Side-chain replacements in an antibody Fv designed against a helix-turn-helix protein

The target was a helix-turn-helix domain-containing protein from Actinomycetes.

Target sequence: MNSERLSGLGLEPVLTTSELAEYLGVHVQAIYDLRTDGRGPAGMRVGREIRYRVSDVIRWLDGIHESQAVPAFGGEA

Starting Fv, numbered sequentially along each chain: VH: QVQLQQPGAELVKPGASVKVSCKASGYIPIVHVFYWVKQRPGQGLEWIGRINPLLGIINYNQKFKGKATLTVDKSSSTAYMQLSSLTSEDSAVYYCAIMFMIGAIRNEYWGQGTSVTVSS VL: DIVMTQSQKFMSTSVGDRVSVTCKASQNINNYLAWYQQKPGQSPKALIYSATNRYSGVPDRFTGSGSGTDFTLTISNVQSEDLAEYFCQQSYSESETFGAGTKLELK

The predicted pose of the binder on its target:
């Protein structure tokens, strides 16, 4: 079932840790490290596995990208 | 459509350092990786390391730890590799490459190489 | 480091032939194997990723196969422009490595 059909059903694509690592161009250990440090995208525990909603990954990437443009002064959240 | 521009040649003295640039142009997704490869004349390819600029994640071949330092200037989409304490063993062509995914499709582009010559 | 062994440094062939370049990994690397082509005086060019997937624009006569430790790049109907050096590369470990290369020559 492709992503276009899943979107038509209201289902969102999810990534495995390996798929996320491939997308980011990093080794899977880097994903585990980010998660341990609390610096990774939000994950869903499905049994013993972690899955990542594409929307959560995008939000996380946007947050990293925008923080690089934030003015140096004005540190309220 | 993506192009990587490297300087053609660098002539340097033993014991000095050199910083090789790799400027990317064209459309480049915010998630991408630069990596560097060494090739001595008539020899094969040696992987030096890679850098993910967005996440700040860098990996080196153990052989090049302490020899090579990878950085990126995100504002100019330019990757840099600095080689330190140069010896004749460092004389080689150095290639940069960029890799990124668009959906499930892998894209990879290479620079033309920089010839580094270490001589007195 | 994971050692990638290309046991033949040179291979002779003729236009129209079928030739296979082999690569062995020192440990299981699943399908994290790429093939590169390099012509004299040029940058490497990516041919295959994940052991079997061709990059866009790579002719169908290039076929990657294998998994685990034994991998093969097969060139069917060899053309004169295919005379080049071929490298395998693993990306299973954080320290990626190339094989030593195989030069494909005319008989």
């Amino acid at each position: 079932m492709n992503s276009e059909r899943l979107s038509g059903l209201g289902l969102e694509p999810v990534l495995t840790t390996s798929e996320l690592a491939e997308y980011l161009g990093v080794h899977v250990q880097a994903i585990y490290d980010l998660r341990t440090d609390g610096r990774g995208p939000a994950g869903m525990r499905v049994g013993r596995e972690i899955r990542y909603r594409v929307s959560d990954v995008i939000r996380w990437l946007d947050g990293i990208h925008e923080s690089q443009a934030v003015p140096a002064f004005g540190g309220e959240a | 459509q993506v192009q990587l521009q490297q300087p053609g040649a660098e002539l340097v003295k033993p014991g000095a350092s050199v910083k090789v640039s790799c400027k990317a142009s064209g459309y480049i997704p915010i998630v991408h990786v630069f990596y560097w490869v060494k090739q001595r004349p008539g020899q094969g390819l040696e992987w030096i390391g890679r850098i993910n600029p967005l996440l700040g994640i860098i990996n080196y071949n153990q052989k090049f730890k302490g020899k090579a330092t990878l950085t990126v200037d995100k504002s100019s989409s330019t990757a840099y590799m600095q080689l330190s304490s140069l010896t004749s063993e460092d004389s080689a062509v150095y290639y940069c490459a960029i890799m990124f995914m668009i959906g499930a499709i892998r894209n990879e582009y290479w620079g033309q190489g920089t010839s580094v010559t270490v001589s007195s | 480091d994971i050692v990638m062994t290309q046991s033949q440094k040179f291979m002779s062939t003729s236009v129209g032939d079928r030739v296979s370049v082999t690569c062995k990994a020192s440990q299981n690397i699943n399908n994290y194997l790429a093939w590169y082509q390099q012509k004299p005086g040029q940058s490497p060019k990516a041919l295959i990723y994940s052991a079997t997937n061709r990059y866009s624009g790579v002719p169908d006569r290039f076929t990657g196969s294998g998994s685990g430790t034994d991998f093969t790049l097969t060139i069917s109907n060899v053309q004169s422009e295919d005379l080049a050096e071929y490298f395998c590369q693993q990306s299973y470990s954080e320290s990626e490595t190339f094989g030593a290369g195989t030069k494909l020559e005319l008989k």

All structures described here, and every gain, loss or lack of change in binding, were computed rather than measured.

The first candidate carried VH Leu55Asp in CDR-H2, where the leucine lay against Leu24 and Trp60, two helical residues of the target. In terms of predicted binding, the replacement made the Fv far inferior to the starting design, which remained the incumbent. The complex could not be modelled with confidence. Aspartate is short and charged, and burying it against these hydrophobic side chains would probably cost hydration without supplying a compensating partner.

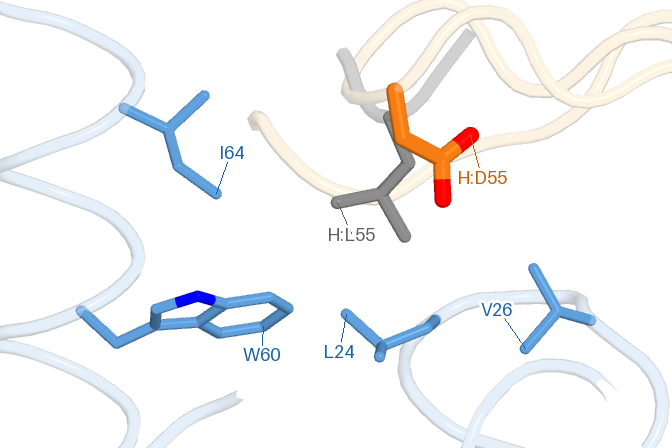
VH Leu55Asp overlaid on the earlier pose, with the old side chain in gray, the new one in orange and target Leu24, Val26, Trp60 and Ile64 in blue. The close-ups each come from a single predicted structure, whose polar contacts are dashed; the description keeps to bonds found in a majority of the models.

The second candidate combined VH Val31Arg, Asn52Ile and Met101Phe, one in each heavy-chain CDR. Val31 had contacted target Tyr23, Leu24 and Leu61, Asn52 had hydrogen-bonded to the backbone of target Leu24, and Met101 had rested on target Tyr23. Modelled binding by this variant trailed that of the incumbent by a wide margin, and no reliable pose emerged. A charge introduced into a hydrophobic patch and the loss of a backbone hydrogen bond were both plausible causes, but their effects could not be separated.

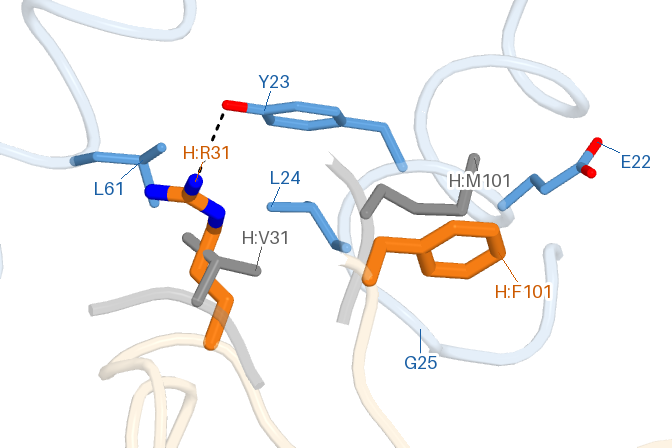
VH Val31Arg and Met101Phe, with target Glu22, Tyr23, Leu24, Gly25 and Leu61.

VL Tyr92Ser replaced a CDR-L3 tyrosine that only grazed target His27. The model estimated that binding was essentially unchanged, and the replacement was not retained. Ser92 formed a hydrogen bond to His27 through its backbone. Such a bond requires no particular side chain, and the tyrosine ring had apparently contributed little.

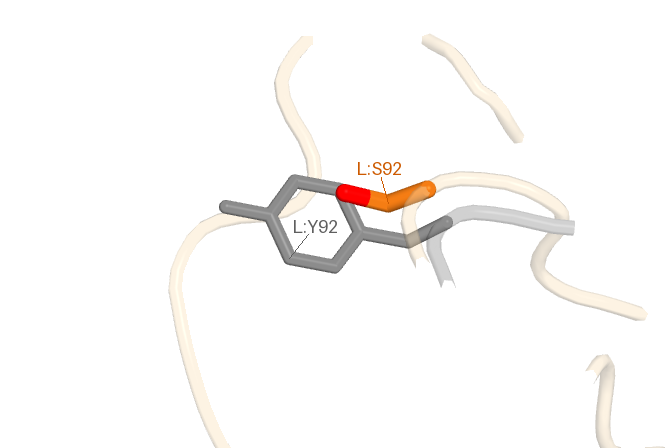
VL Tyr92Ser, with no target residue near enough to be drawn.

VH Met101Phe was next examined alone, exchanging the flexible CDR-H3 methionine on target Tyr23 for an aromatic ring. The prediction was that binding would be improved if this replacement were made, and the candidate became the incumbent. Phe101 packed against both Glu22 and Tyr23 of the target helix. Elsewhere, VH Ile57 reached target Ala30, VL Tyr49 contacted target Glu22, and VL Ser50 hydrogen-bonded to the same glutamate. The flat ring probably covered the helix surface better and helped seat the light chain. This result also pointed to the other two replacements as the source of the second candidate's decline.

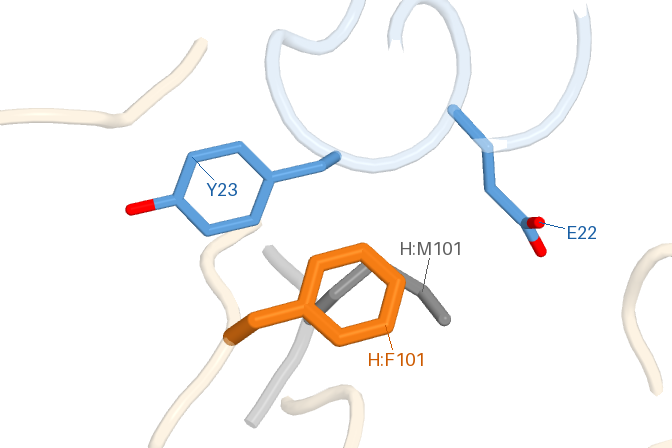
VH Met101Phe, with target Glu22 and Tyr23.

VH Val33Tyr enlarged a CDR-H1 residue that sat against Gly25 in a target loop. Owing to this replacement, the complex was predicted to weaken greatly, and the incumbent was kept. The variant had no dependable binding geometry. Because glycine lacks a side chain, the valine was lying directly on the target backbone, which probably left no room for a tyrosine ring.

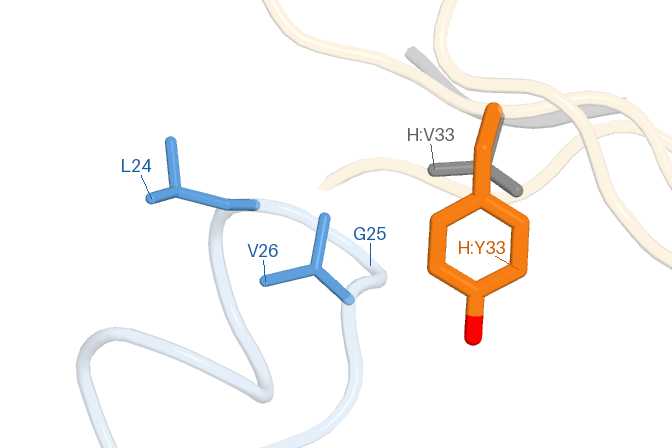
VH Val33Tyr overlaid on the earlier pose, with target Leu24, Gly25 and Val26.

VH Leu54Asn altered a CDR-H2 leucine that contacted target Ile64 and His65 and whose backbone hydrogen-bonded to target Gln68. In expected binding, the candidate was much inferior to the incumbent. Its placement on the target was uncertain, so new contacts could not be assigned. Asparagine is broadly similar to leucine in shape but polar, which suggested that this face of the target helix required a hydrophobic partner.

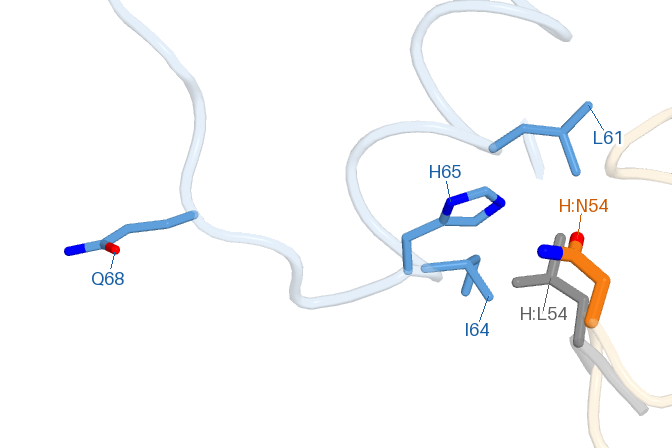
VH Leu54Asn, with target Leu61, Ile64, His65 and Gln68.

The next candidate joined VH His32Asn and Phe101Gln with VL Glu94Asp. His32 in CDR-H1 had made no persistent target contact, Phe101 had covered target Glu22 and Tyr23, and Glu94 in CDR-L3 had leaned on target His27. Computed binding fell far behind that of the incumbent, and the complex was not confidently resolved. Removal of the phenyl ring was a likely contributor, although the shorter acid or an indirect effect on CDR-H1 could also have mattered.

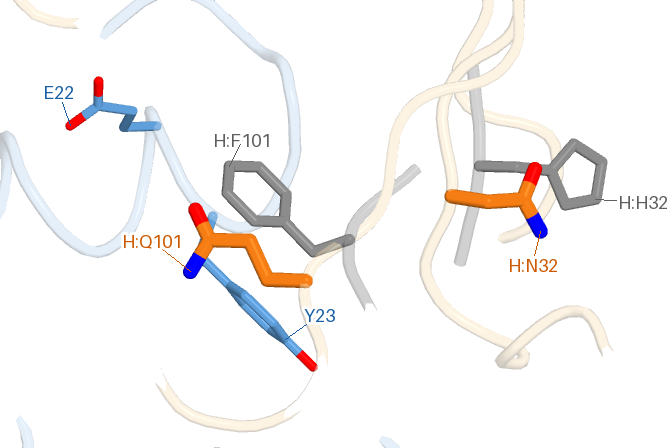
VH Phe101Gln and His32Asn, with target Glu22 and Tyr23.

VH Phe101Ile exchanged the ring on target Glu22 and Tyr23 for a branched aliphatic side chain. The model estimated that this diminished binding, so phenylalanine stayed. Ile101 touched the same two residues, but the pose shifted. VH Arg50 gained a hydrogen bond to the backbone of target Gly25, while VL Tyr32 lost its hydrogen bond to target Ser18, and VL Tyr49 and Ser50 lost their contacts with Glu22. Hydrophobicity alone thus seemed insufficient at this position, where the shape of the phenyl ring may have kept the light chain engaged.

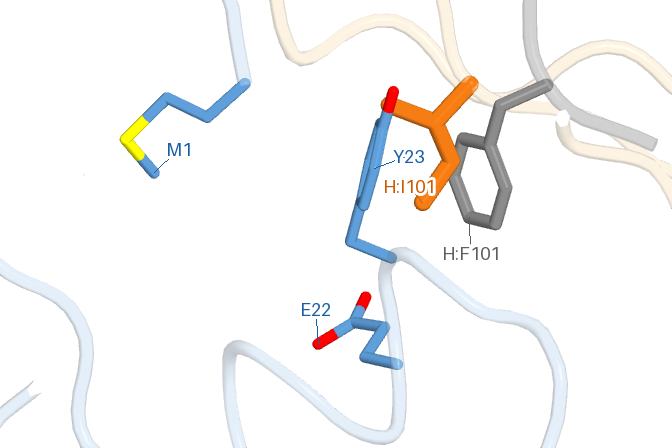
VH Phe101Ile, with target Met1, Glu22 and Tyr23.

VH Leu55Gly removed the side chain that lay on target Leu24 and Trp60. Were this replacement made, binding would be expected to be severely compromised, and it was not adopted. No trustworthy pose was obtained. Since glycine, like aspartate, fared poorly despite adding no charge, loss of hydrophobic packing was the simplest shared explanation, perhaps compounded here by a more flexible loop.

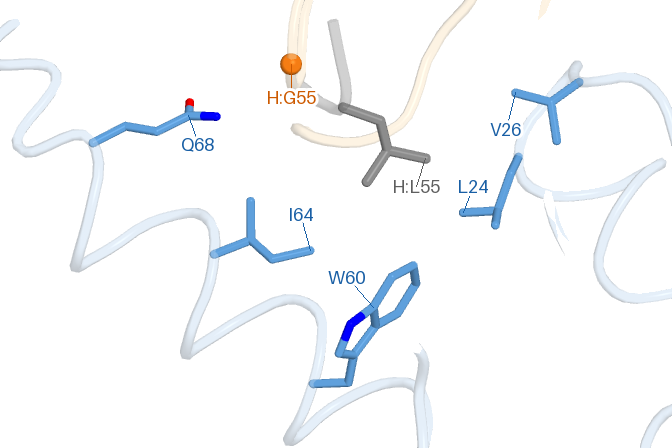
VH Leu55Gly overlaid on the earlier pose, with target Leu24, Val26, Trp60, Ile64 and Gln68.

VH Arg106Ile replaced the CDR-H3 arginine that formed a salt bridge with target Glu22. As a result, the modelled complex weakened sharply, and the incumbent stood. The Fv could no longer be positioned reliably. Isoleucine has neither the reach nor the charge of arginine, so it probably left the glutamate in the interface without a counter-charge.

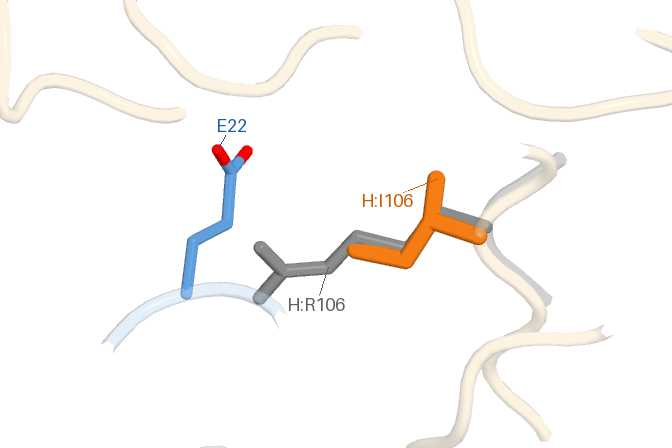
VH Arg106Ile overlaid on the earlier pose, with target Glu22.

VH Leu54Val, Phe101Trp and Asn107Tyr were introduced together. Leu54 had engaged target Ile64, His65 and Gln68, Phe101 had lain on target Glu22 and Tyr23, and Asn107 in CDR-H3 had lacked a stable contact. As a binder, the candidate was predicted to be far inferior to the incumbent. Trp101 kept both contacts and added a hydrogen bond to the Glu22 backbone, but VL Tyr49 lost its contact with that residue. Val54 only brushed Ile64 and Gln68, and Tyr107 found no steady partner. Valine may have been too short to reach the helix, or tryptophan too bulky to let the light chain settle, but neither effect was isolated.

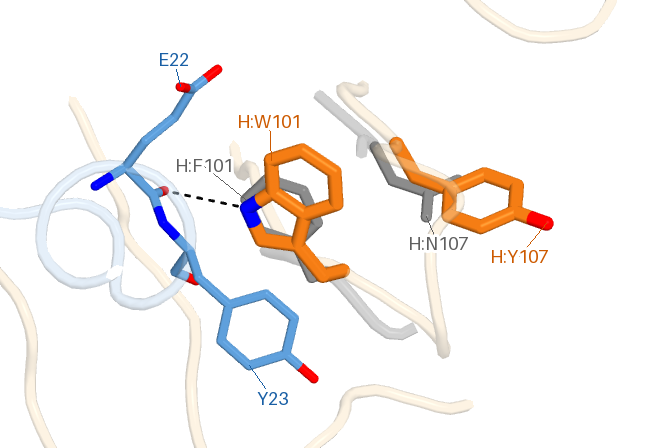
VH Phe101Trp and Asn107Tyr, with target Glu22 and Tyr23.

Another candidate combined VH Ile30Arg and Phe101Tyr with VL Ser91Asn. Ile30 in CDR-H1 had contacted target His65 and Phe73, Phe101 had covered target Glu22 and Tyr23, and Ser91 in CDR-L3 had just reached target His27. Predicted binding by the variant trailed that of the incumbent. Arg30 formed a salt bridge with target Asp62 and hydrogen bonds to His65 and the backbone of target Leu61. Tyr101 and Asn91 preserved the contacts of their predecessors, whereas VL Tyr32 lost its bond to target Ser18. The contacts did not readily explain the decline, although new polar bonds do not always repay the cost of displacing water.

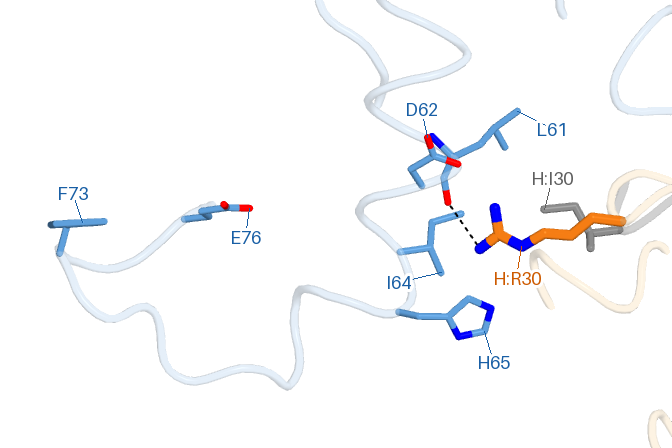
VH Ile30Arg, with target Leu61, Asp62, Ile64, His65, Phe73 and Glu76.

VH Ile30Tyr changed only the isoleucine that touched target His65 and Phe73. The model estimated that the replacement boosted binding, and this candidate, which also carried Phe101, became the incumbent. Tyr30 packed against target Leu61 and His65 and hydrogen-bonded to target Asp62. Tyrosine probably suited this mixed helical surface because its ring preserved nonpolar contact while its hydroxyl could reach a polar partner.

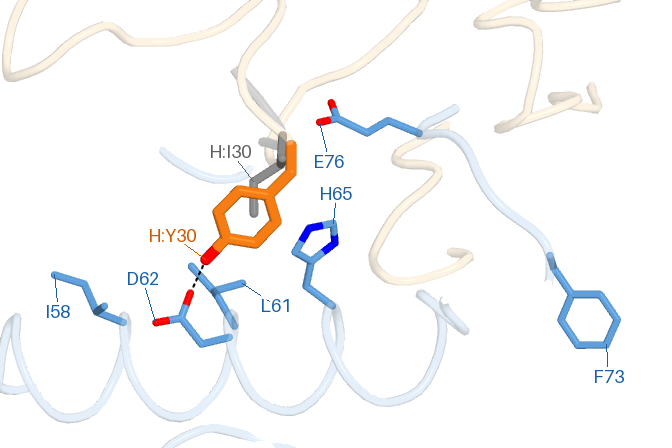
VH Ile30Tyr, with target Ile58, Leu61, Asp62, His65, Phe73 and Glu76.

VH Val33Phe, Leu54Val and Ile57Ala were then applied to the new incumbent. Val33 had rested on target Gly25, Leu54 had engaged target Leu61, Ile64, His65 and Gln68, and Ile57 in CDR-H2 had contacted target Val26 and Ala30. With these replacements, binding would be greatly compromised according to the model, which gave no convincing pose, and none was retained. Crowding at position 33, as inferred for tyrosine, and the shortening of two hydrophobic side chains could each have contributed.

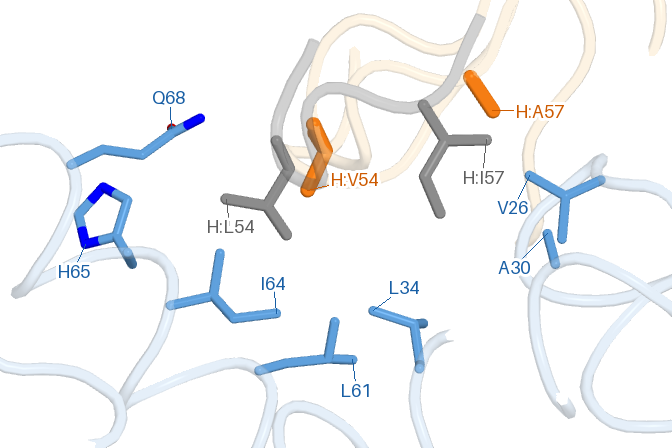
VH Leu54Val and Ile57Ala, with target Val26, Ala30, Leu34, Leu61, Ile64, His65 and Gln68.

VH Val33Thr and Asn52Gln were combined with VL Ser50Arg. Val33 had sat on target Gly25, Asn52 had bonded to the backbone of target Leu24, and Ser50 in CDR-L2 had hydrogen-bonded to target Glu22. Owing to these replacements, the complex was predicted to strengthen, and the candidate became the incumbent. Thr33 stayed on Gly25 and added hydrogen bonds to the backbones of Leu24 and Gly25. Gln52 kept the Leu24 bond and also contacted target Val26. VL Arg50 packed against Glu22 and formed a salt bridge with it, while VH Arg50 lost a contact with Gly25. Threonine plausibly supplied a hydroxyl without adding bulk, glutamine extra reach and arginine a complementary charge, but no single replacement could be credited.

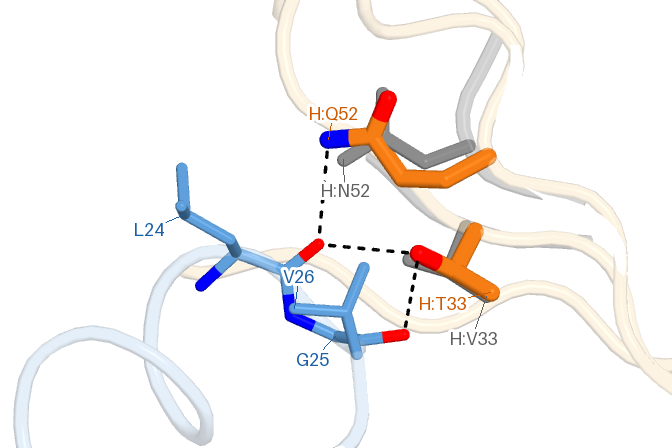
VH Val33Thr and Asn52Gln, with target Leu24, Gly25 and Val26.

This candidate was the best overall and was predicted to bind far better than the starting design. It carried VH Ile30Tyr, Val33Thr, Asn52Gln and Met101Phe, together with VL Ser50Arg.

Final Fv: VH: QVQLQQPGAELVKPGASVKVSCKASGYIPYVHTFYWVKQRPGQGLEWIGRIQPLLGIINYNQKFKGKATLTVDKSSSTAYMQLSSLTSEDSAVYYCAIMFFIGAIRNEYWGQGTSVTVSS VL: DIVMTQSQKFMSTSVGDRVSVTCKASQNINNYLAWYQQKPGQSPKALIYRATNRYSGVPDRFTGSGSGTDFTLTISNVQSEDLAEYFCQQSYSESETFGAGTKLELK

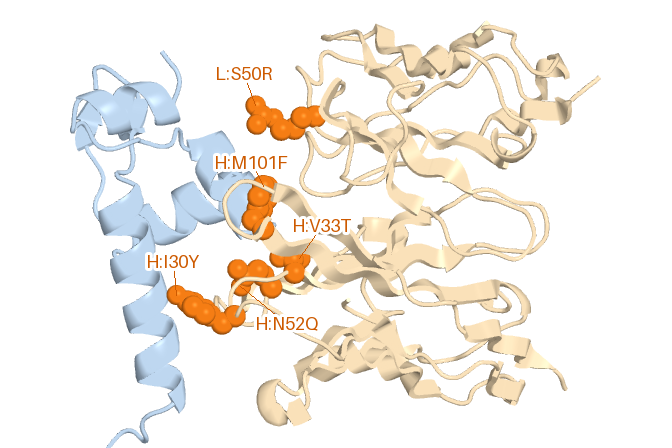
The whole final complex, with the target in pale blue, the Fv in pale orange and the side chains that differ from the start as orange spheres.

Overall, the predictions favored hydrophobic coverage of target Leu24, Trp60, Leu61, Ile64 and His65 by VH Val31, Leu54 and Leu55, extended by VH Tyr30 with its hydrogen bond to target Asp62. At target Glu22 and Tyr23, they preferred phenylalanine at VH 101 to methionine or isoleucine, and they favored the positive charge of VH Arg106. Along the target loop, where VH Ile57 covered Val26, they favored a small hydrogen-bonding threonine at VH 33 and a glutamine at VH 52, although these were assessed only as a set with VL Arg50, a second counter-charge for Glu22. VL 92 tolerated the loss of its ring. The predictions disfavored polar replacements for VH Leu54 and Leu55, removal of the Leu55 side chain, a bulky ring at VH 33 and loss of the Arg106 salt bridge.